# Fitting a minibinder to an FHA domain

The surface our binder covers is a patch of loops and strands on an FHA domain-containing protein from a Planctomycetaceae bacterium. It offers aromatic rings, nonpolar side chains, hydroxyl groups and positive charges to a helical minibinder of 67 residues. All structures and binding effects here are computed predictions, not experimental results.

Target sequence: MIAKLVPQSREDLPTEFVLEKLPMTLGRCESATICLNDRWVSRLHCEIDLIDGSLIVRDLGSKHGTILNGTHTKQAQLMPGDRLSVGMVTFEVVLTGSAGNANDDSQELRKRHPR

Starting binder: MSFSIEDFRELLRELKKYRGFRKKYDELKRKLREFEKNGLENDEEAAFKMFLAIREVLIRAEKEKFQ

Each variant is compared with the parent, the best design so far, and its mutations carry forward only if it improves on that parent. Target residues are labelled as such; all others belong to the binder.

## 1. Positions 4 and 54

Neither Ser4 nor Ile54 touches the target steadily. What happens with glutamate in place of Ser4 and leucine in place of Ile54?

Prediction: The modelled interaction gets stronger, and this variant becomes the parent. Neither new residue makes steady contact, and Ser2 loses a hydrogen bond to target His64, so the contacts leave the gain unexplained.

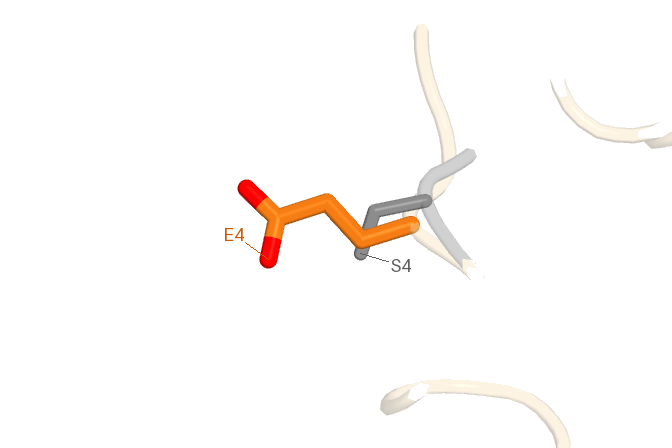
Glutamate in place of Ser4, old side chain gray and new orange, with no target residue (blue in other close-ups) near enough to draw. These views use one predicted model apiece and draw its polar contacts as dashes; a bond that most other predictions lack is treated as absent in the text.

## 2. Positions 7 and 48

Asp7 forms a salt bridge with target Arg39 and touches target Trp40, while Phe48 lies against target Ile67, Thr71 and His72. What follows from isoleucine in place of Asp7 and threonine in place of Phe48?

Prediction: This is a far poorer predicted binder, with no reliable placement on the target. Losing a charge, a broad ring or both could be responsible.

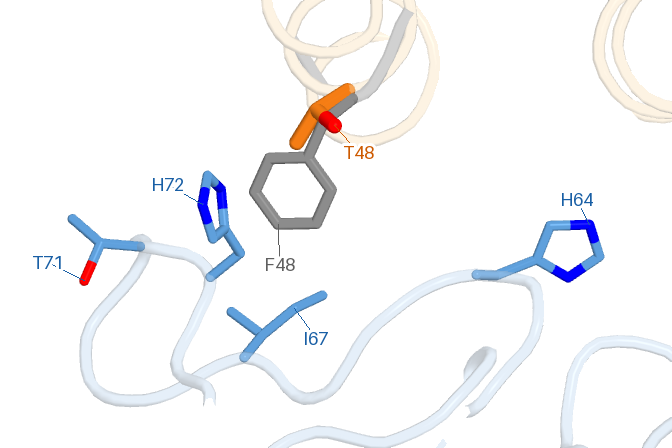
Threonine in place of Phe48, overlaid beside target His64, Ile67, Thr71 and His72.

## 3. Positions 3 and 7

Phe3 rests on target His64, and Asp7 meets target Arg39 and Trp40. What do you expect from tyrosine in place of Phe3 and asparagine in place of Asp7?

Prediction: The pair is expected to reduce affinity. The binder sits differently, and neither new residue keeps a steady contact. Both shapes are nearly preserved, which suggests that the added hydroxyl or the missing charge matters.

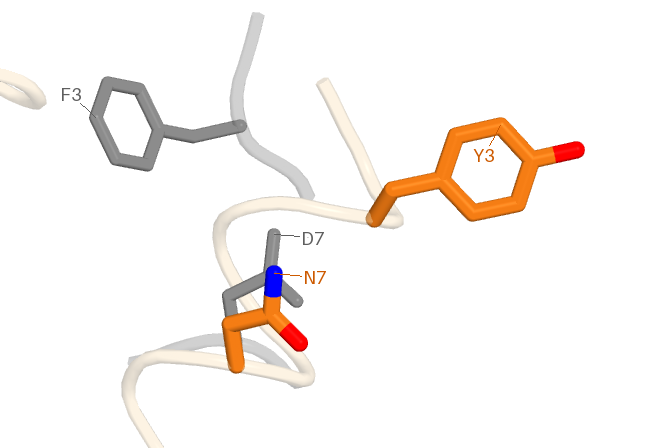
An overlay of tyrosine in place of Phe3 and asparagine in place of Asp7, with no target residue within drawing range.

## 4. Positions 55 and 59

Arg55 hydrogen-bonds to the target's Ser85, Thr90 and Gly87 backbone and touches its Ile67 and Met88. Ile59 grazes target Met88 and Thr90. How about leucine in place of Arg55 and methionine in place of Ile59?

Prediction: The modelled interaction gets much weaker, and no dependable arrangement emerges. Leucine's side chain cannot make arginine's hydrogen bonds, a likely cause, although methionine may contribute.

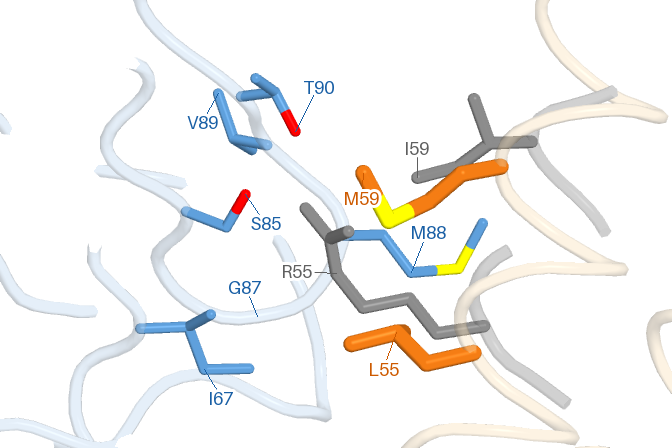
Leucine in place of Arg55 and methionine in place of Ile59, with target Ile67, Ser85, Gly87, Met88 and Thr90.

## 5. Positions 58 and 59

In the third helix, Leu58 leans on target Met88, while Ile59 brushes target Met88 and Thr90. What comes of phenylalanine in place of Leu58 and proline in place of Ile59?

Prediction: Expected affinity falls sharply, and the binder's position becomes uncertain. Proline lacks the backbone NH that a helix uses for hydrogen bonding and may distort this one; the larger ring might also crowd the interface.

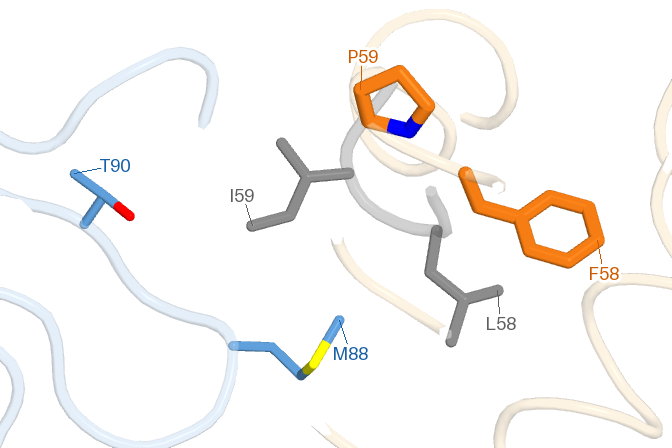
Phenylalanine in place of Leu58 and proline in place of Ile59, overlaid beside target Met88 and Thr90.

## 6. Positions 2 and 66

Ser2 shares a backbone-to-backbone hydrogen bond with target Lys63, and Phe66 has no regular partner on the target. Where do asparagine in place of Ser2 and arginine in place of Phe66 take us?

Prediction: We get a better predicted binder and keep both mutations. Asn2 preserves the backbone bond, while Arg66 skims the target from Ser9 to Asp12. The acidic residues there may suit arginine, but such faint contact is thin evidence.

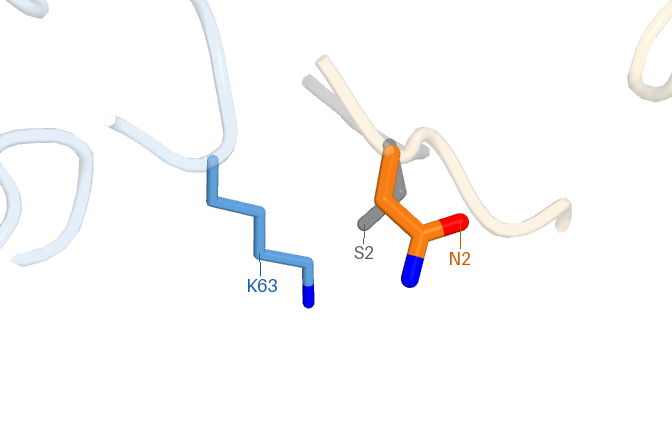
Asparagine in place of Ser2, beside target Lys63.

## 7. Positions 51 and 63

Phe51 sits against target His64, and the binder's own Lys63 just reaches target Ser9. What would tryptophan in place of Phe51 and glutamate in place of Lys63 do?

Prediction: The modelled interaction is essentially unchanged, so the parent stays. Trp51 touches target Trp40, His64 and Gly87, Glu63 settles against target Ser9, and Glu4 gains a salt bridge to target Lys63. Evidently, added contacts do not guarantee a predicted gain.

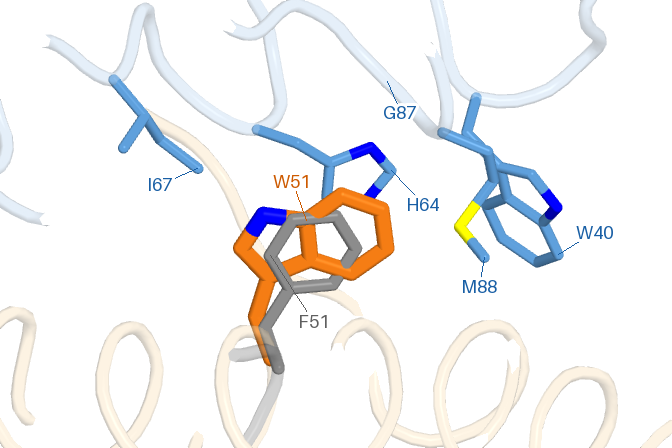
Tryptophan in place of Phe51, among target Trp40, His64, Ile67, Gly87 and Met88.

## 8. Positions 10 and 14

Glu10 forms a salt bridge with target Arg39 and lies along target Trp40, which Glu14 only grazes. What if we put aspartate in place of Glu10 and asparagine in place of Glu14?

Prediction: The result is a poorer predicted binder. Asp10 still touches target Trp40 but loses the salt bridge, and Asn14 makes no lasting contact. Aspartate has the same charge but probably too little reach.

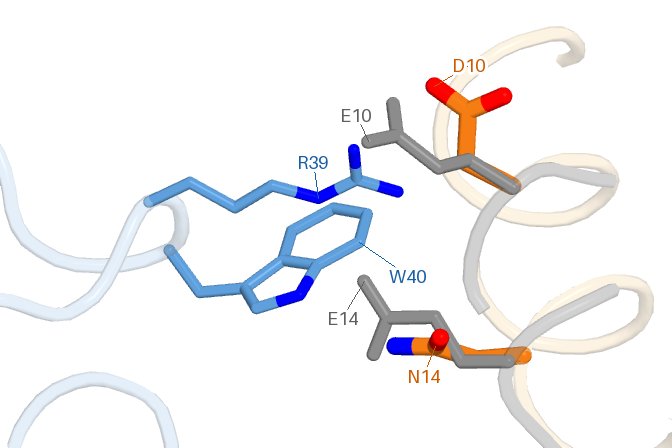
Aspartate in place of Glu10 and asparagine in place of Glu14, with target Arg39 and Trp40.

## 9. Positions 7 and 55

Asp7 now touches the target's Trp40, pairs with its Lys63 and hydrogen-bonds to its His64. Arg55 bonds to target Ser85, Gly87 and Thr90. How does the binder fare with leucine in place of Asp7 and methionine in place of Arg55?

Prediction: These mutations are expected to reduce affinity greatly, and the complex has no trustworthy geometry. Nonpolar side chains presumably cannot sustain either polar network, though we cannot separate the two losses.

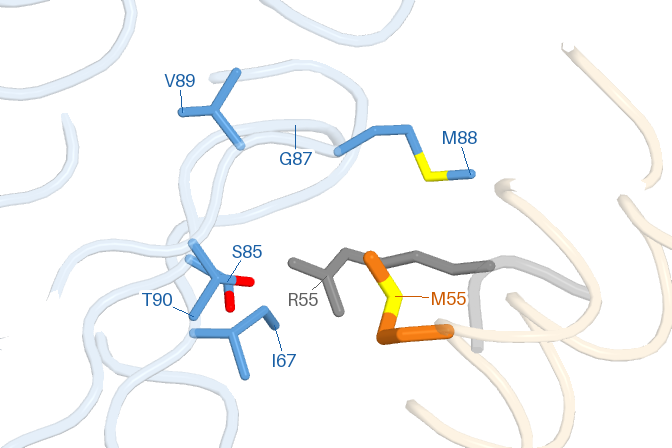
Methionine in place of Arg55, with target Ile67, Ser85, Gly87, Met88 and Thr90.

## 10. Positions 51 and 58

Phe51 contacts target His64, and Leu58 contacts target Met88. What is your guess for tryptophan in place of Phe51 and isoleucine in place of Leu58?

Prediction: The modelled interaction gets stronger, giving us a new parent. Trp51 spans the target's Trp40, His64, Gly87 and Met88 and hydrogen-bonds to its His64 backbone. Ile58 stays on target Met88, and Glu4 pairs with target Lys63. The larger ring may help, but variant 7 also had it, so the accompanying mutation seems to matter.

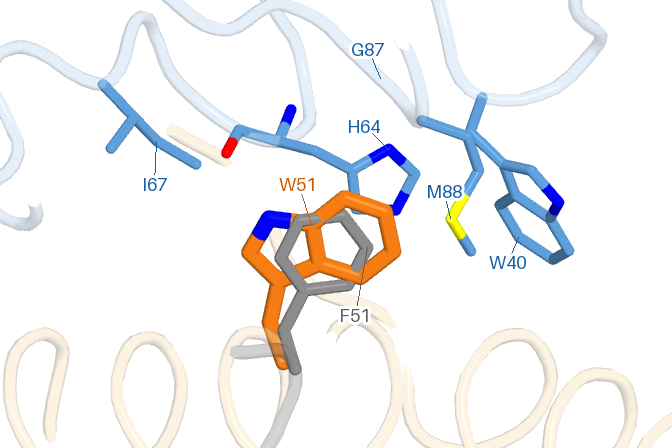
Tryptophan in place of Phe51, with target Trp40, His64, Ile67, Gly87 and Met88.

## 11. Positions 1 and 51

Met1 nestles against target His64, Gly65 and His72, and Trp51 has the contacts just described. What about phenylalanine in place of both Met1 and Trp51?

Prediction: A much poorer predicted binder results. Phe1 keeps methionine's partners and adds target Lys63, but Phe51 only skims target Trp40, His64 and Ile67. Glu4 loses its salt bridge, and Ile59 leaves target Met88. Either mutation could be loosening the fit.

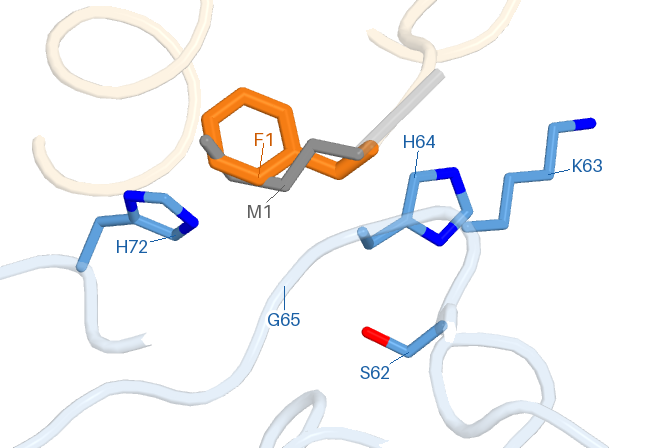
Phenylalanine in place of Met1, beside target Lys63, His64, Gly65 and His72.

## 12. Positions 3 and 11

Phe3 meets target His64, and Leu11 meets target Trp40. Which way do tyrosine in place of Phe3 and methionine in place of Leu11 move things?

Prediction: The modelled interaction gets weaker. Both contacts survive, and Tyr3 hydrogen-bonds to the backbone of target His64. However, Trp51 loses its own bond there and its contact with target Met88, while Leu52 leaves target Ile67. The new bond may come at the expense of neighbouring packing.

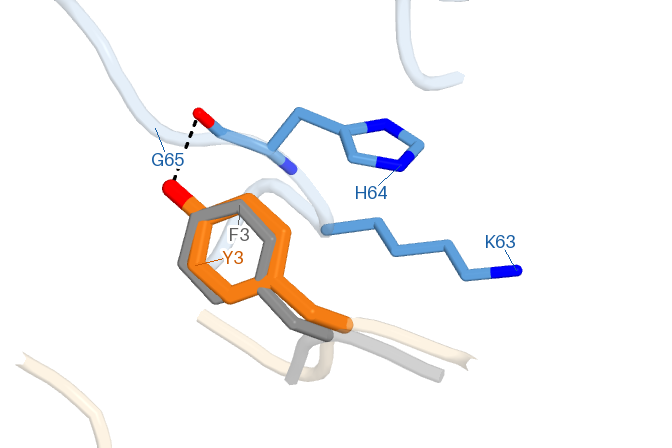
Tyrosine in place of Phe3, with target Lys63, His64 and Gly65.

## 13. Positions 1 and 11

Recall that Met1 touches target His64, Gly65 and His72, and Leu11 touches target Trp40. What happens with glutamine in place of Met1 and methionine in place of Leu11?

Prediction: Expected affinity drops steeply. Met11 stays on target Trp40, but Gln1 retains only target His72. Trp51 again loses its hydrogen bond and target Met88, and Arg55 leaves target Ile67. Polar glutamine probably packs less well here, though Met11 appears in both this setback and the previous one.

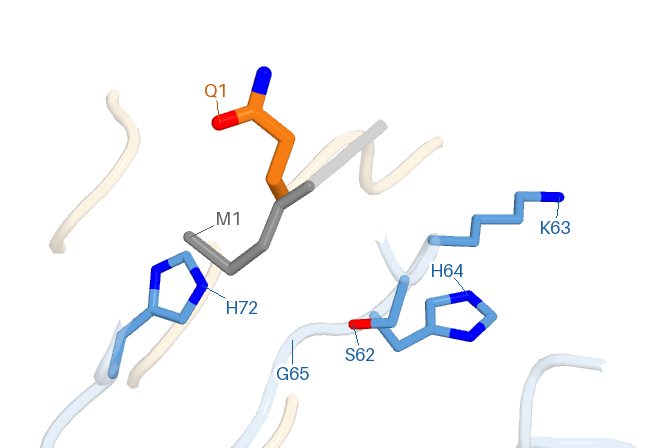
Glutamine in place of Met1, near target Lys63, His64, Gly65 and His72.

## 14. Positions 7 and 45

Asp7 engages target Trp40, Lys63 and His64, while Glu45 hydrogen-bonds to target His72. How would you judge tyrosine in place of Asp7 and leucine in place of Glu45?

Prediction: The modelled interaction gets far weaker, leaving no convincing bound structure. Removing two carboxylates plausibly costs their polar bonds, and tyrosine may also be too bulky.

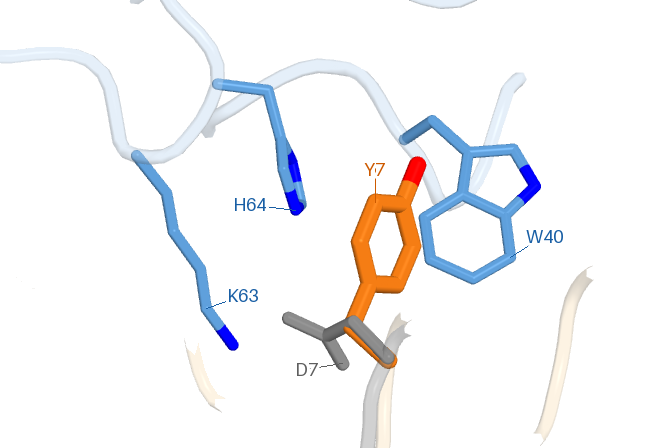
Tyrosine in place of Asp7, overlaid beside target Trp40, Lys63 and His64.

## 15. Positions 51 and 52

Trp51 reaches target Trp40, His64, Gly87 and Met88, and Leu52 rests on target Ile67. What follows from tyrosine in place of Trp51 and methionine in place of Leu52?

Prediction: Expected affinity holds about level, and we keep the parent. Tyr51 touches only target His64, and Met52 keeps target Ile67. Arg55 loses that same target residue, and Arg66 loses a hydrogen bond to target Ser9. The contacts do not explain why these losses cost so little.

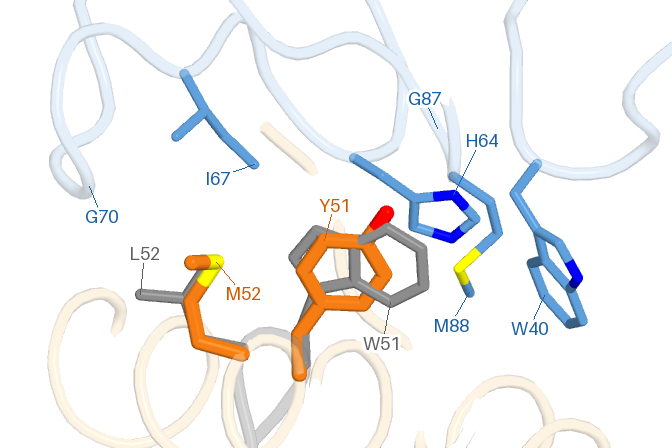
Tyrosine in place of Trp51 and methionine in place of Leu52, with target Trp40, His64, Ile67, Gly87 and Met88.

## 16. Positions 3 and 51

Phe3 and Trp51 both press on target His64. What would glutamine in place of Phe3 and isoleucine in place of Trp51 bring?

Prediction: This is a far poorer predicted binder. It shifts on the surface, with Gln3 at target Arg39 and Ile51 at target Met88. The rings around target His64 probably help set the binder's orientation.

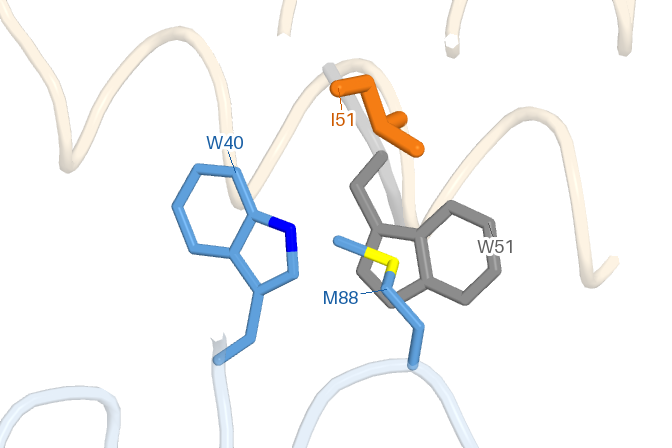
An overlay of isoleucine in place of Trp51, with target Trp40 and Met88.

## 17. Positions 52 and 65

Leu52 lies against target Ile67, while Lys65 has no consistent target contact. What do you make of tyrosine in place of Leu52 and alanine in place of Lys65?

Prediction: The pair is expected to enhance affinity and is carried forward. Tyr52 covers target Ile67 and Gly70, Glu45 gains packing against target His72, and Ala65 makes no steady contact. The wider coverage may outweigh the losses: Trp51 gives up its hydrogen bond and target Met88, and Arg55 leaves target Ile67.

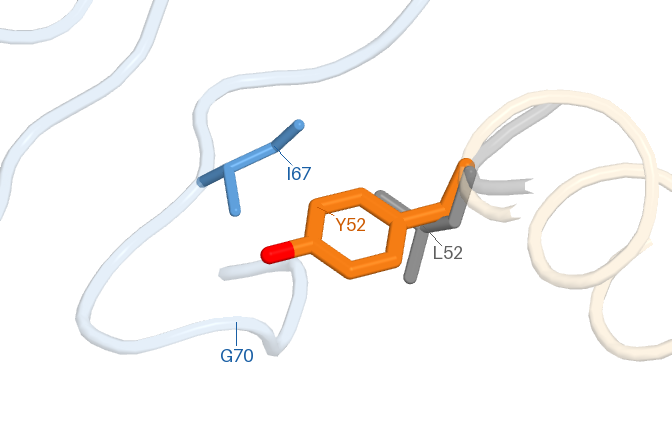
Tyrosine in place of Leu52, beside target Ile67 and Gly70.

## 18. Positions 7 and 48

Asp7 still meets target Trp40, Lys63 and His64, and Phe48 covers target Ile67, Thr71 and His72. What comes of asparagine in place of Asp7 and glutamate in place of Phe48?

Prediction: The modelled interaction gets much weaker, and the binder cannot be placed reliably. Asparagine cannot form the salt bridge, and glutamate brings charge to a partly nonpolar patch; either could be costly.

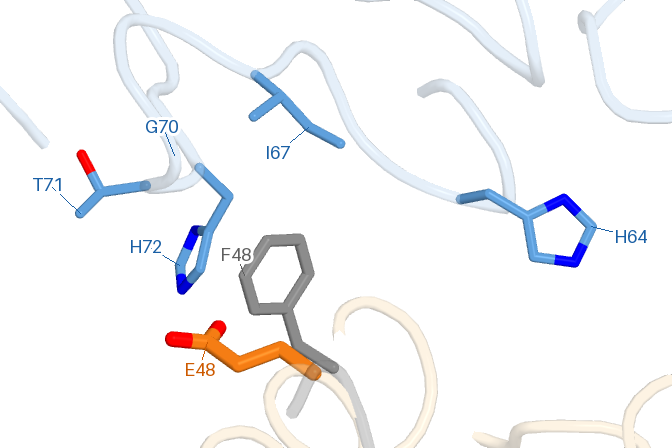
Glutamate in place of Phe48, overlaid beside target His64, Ile67, Gly70, Thr71 and His72.

## What this target wants

The best design is variant 17, a far better predicted binder than the start. It carries the new residues Asn2, Glu4, Trp51, Tyr52, Leu54, Ile58, Ala65 and Arg66.

Final binder: MNFEIEDFRELLRELKKYRGFRKKYDELKRKLREFEKNGLENDEEAAFKMWYALREVIIRAEKEARQ

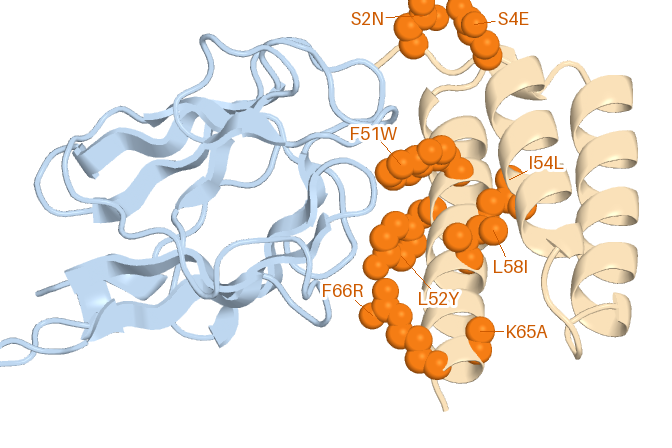
The final complex, with the target pale blue, the binder pale orange and side chains changed from the start as orange spheres.

Because mutations came in pairs, individual preferences are inferences. The predictions favor nonpolar and aromatic packing around target His64, supplied by Met1, Phe3 and a ring at position 51, where tyrosine may serve as well as tryptophan. They also favor Phe48 and Tyr52 over target Ile67, Leu11 on target Trp40, and aliphatic residues at 58 and 59 against target Met88.

Around that packing, they favor well-placed charges: Glu4 and Asp7 at target Lys63, Glu10 reaching target Arg39, Glu45 at target His72, and Arg55 bonding to target Ser85, Gly87 and Thr90. They argue against removing the charge at 7 or 55, shortening Glu10, replacing Met1, Phe3 or Phe48, and putting proline in the third helix.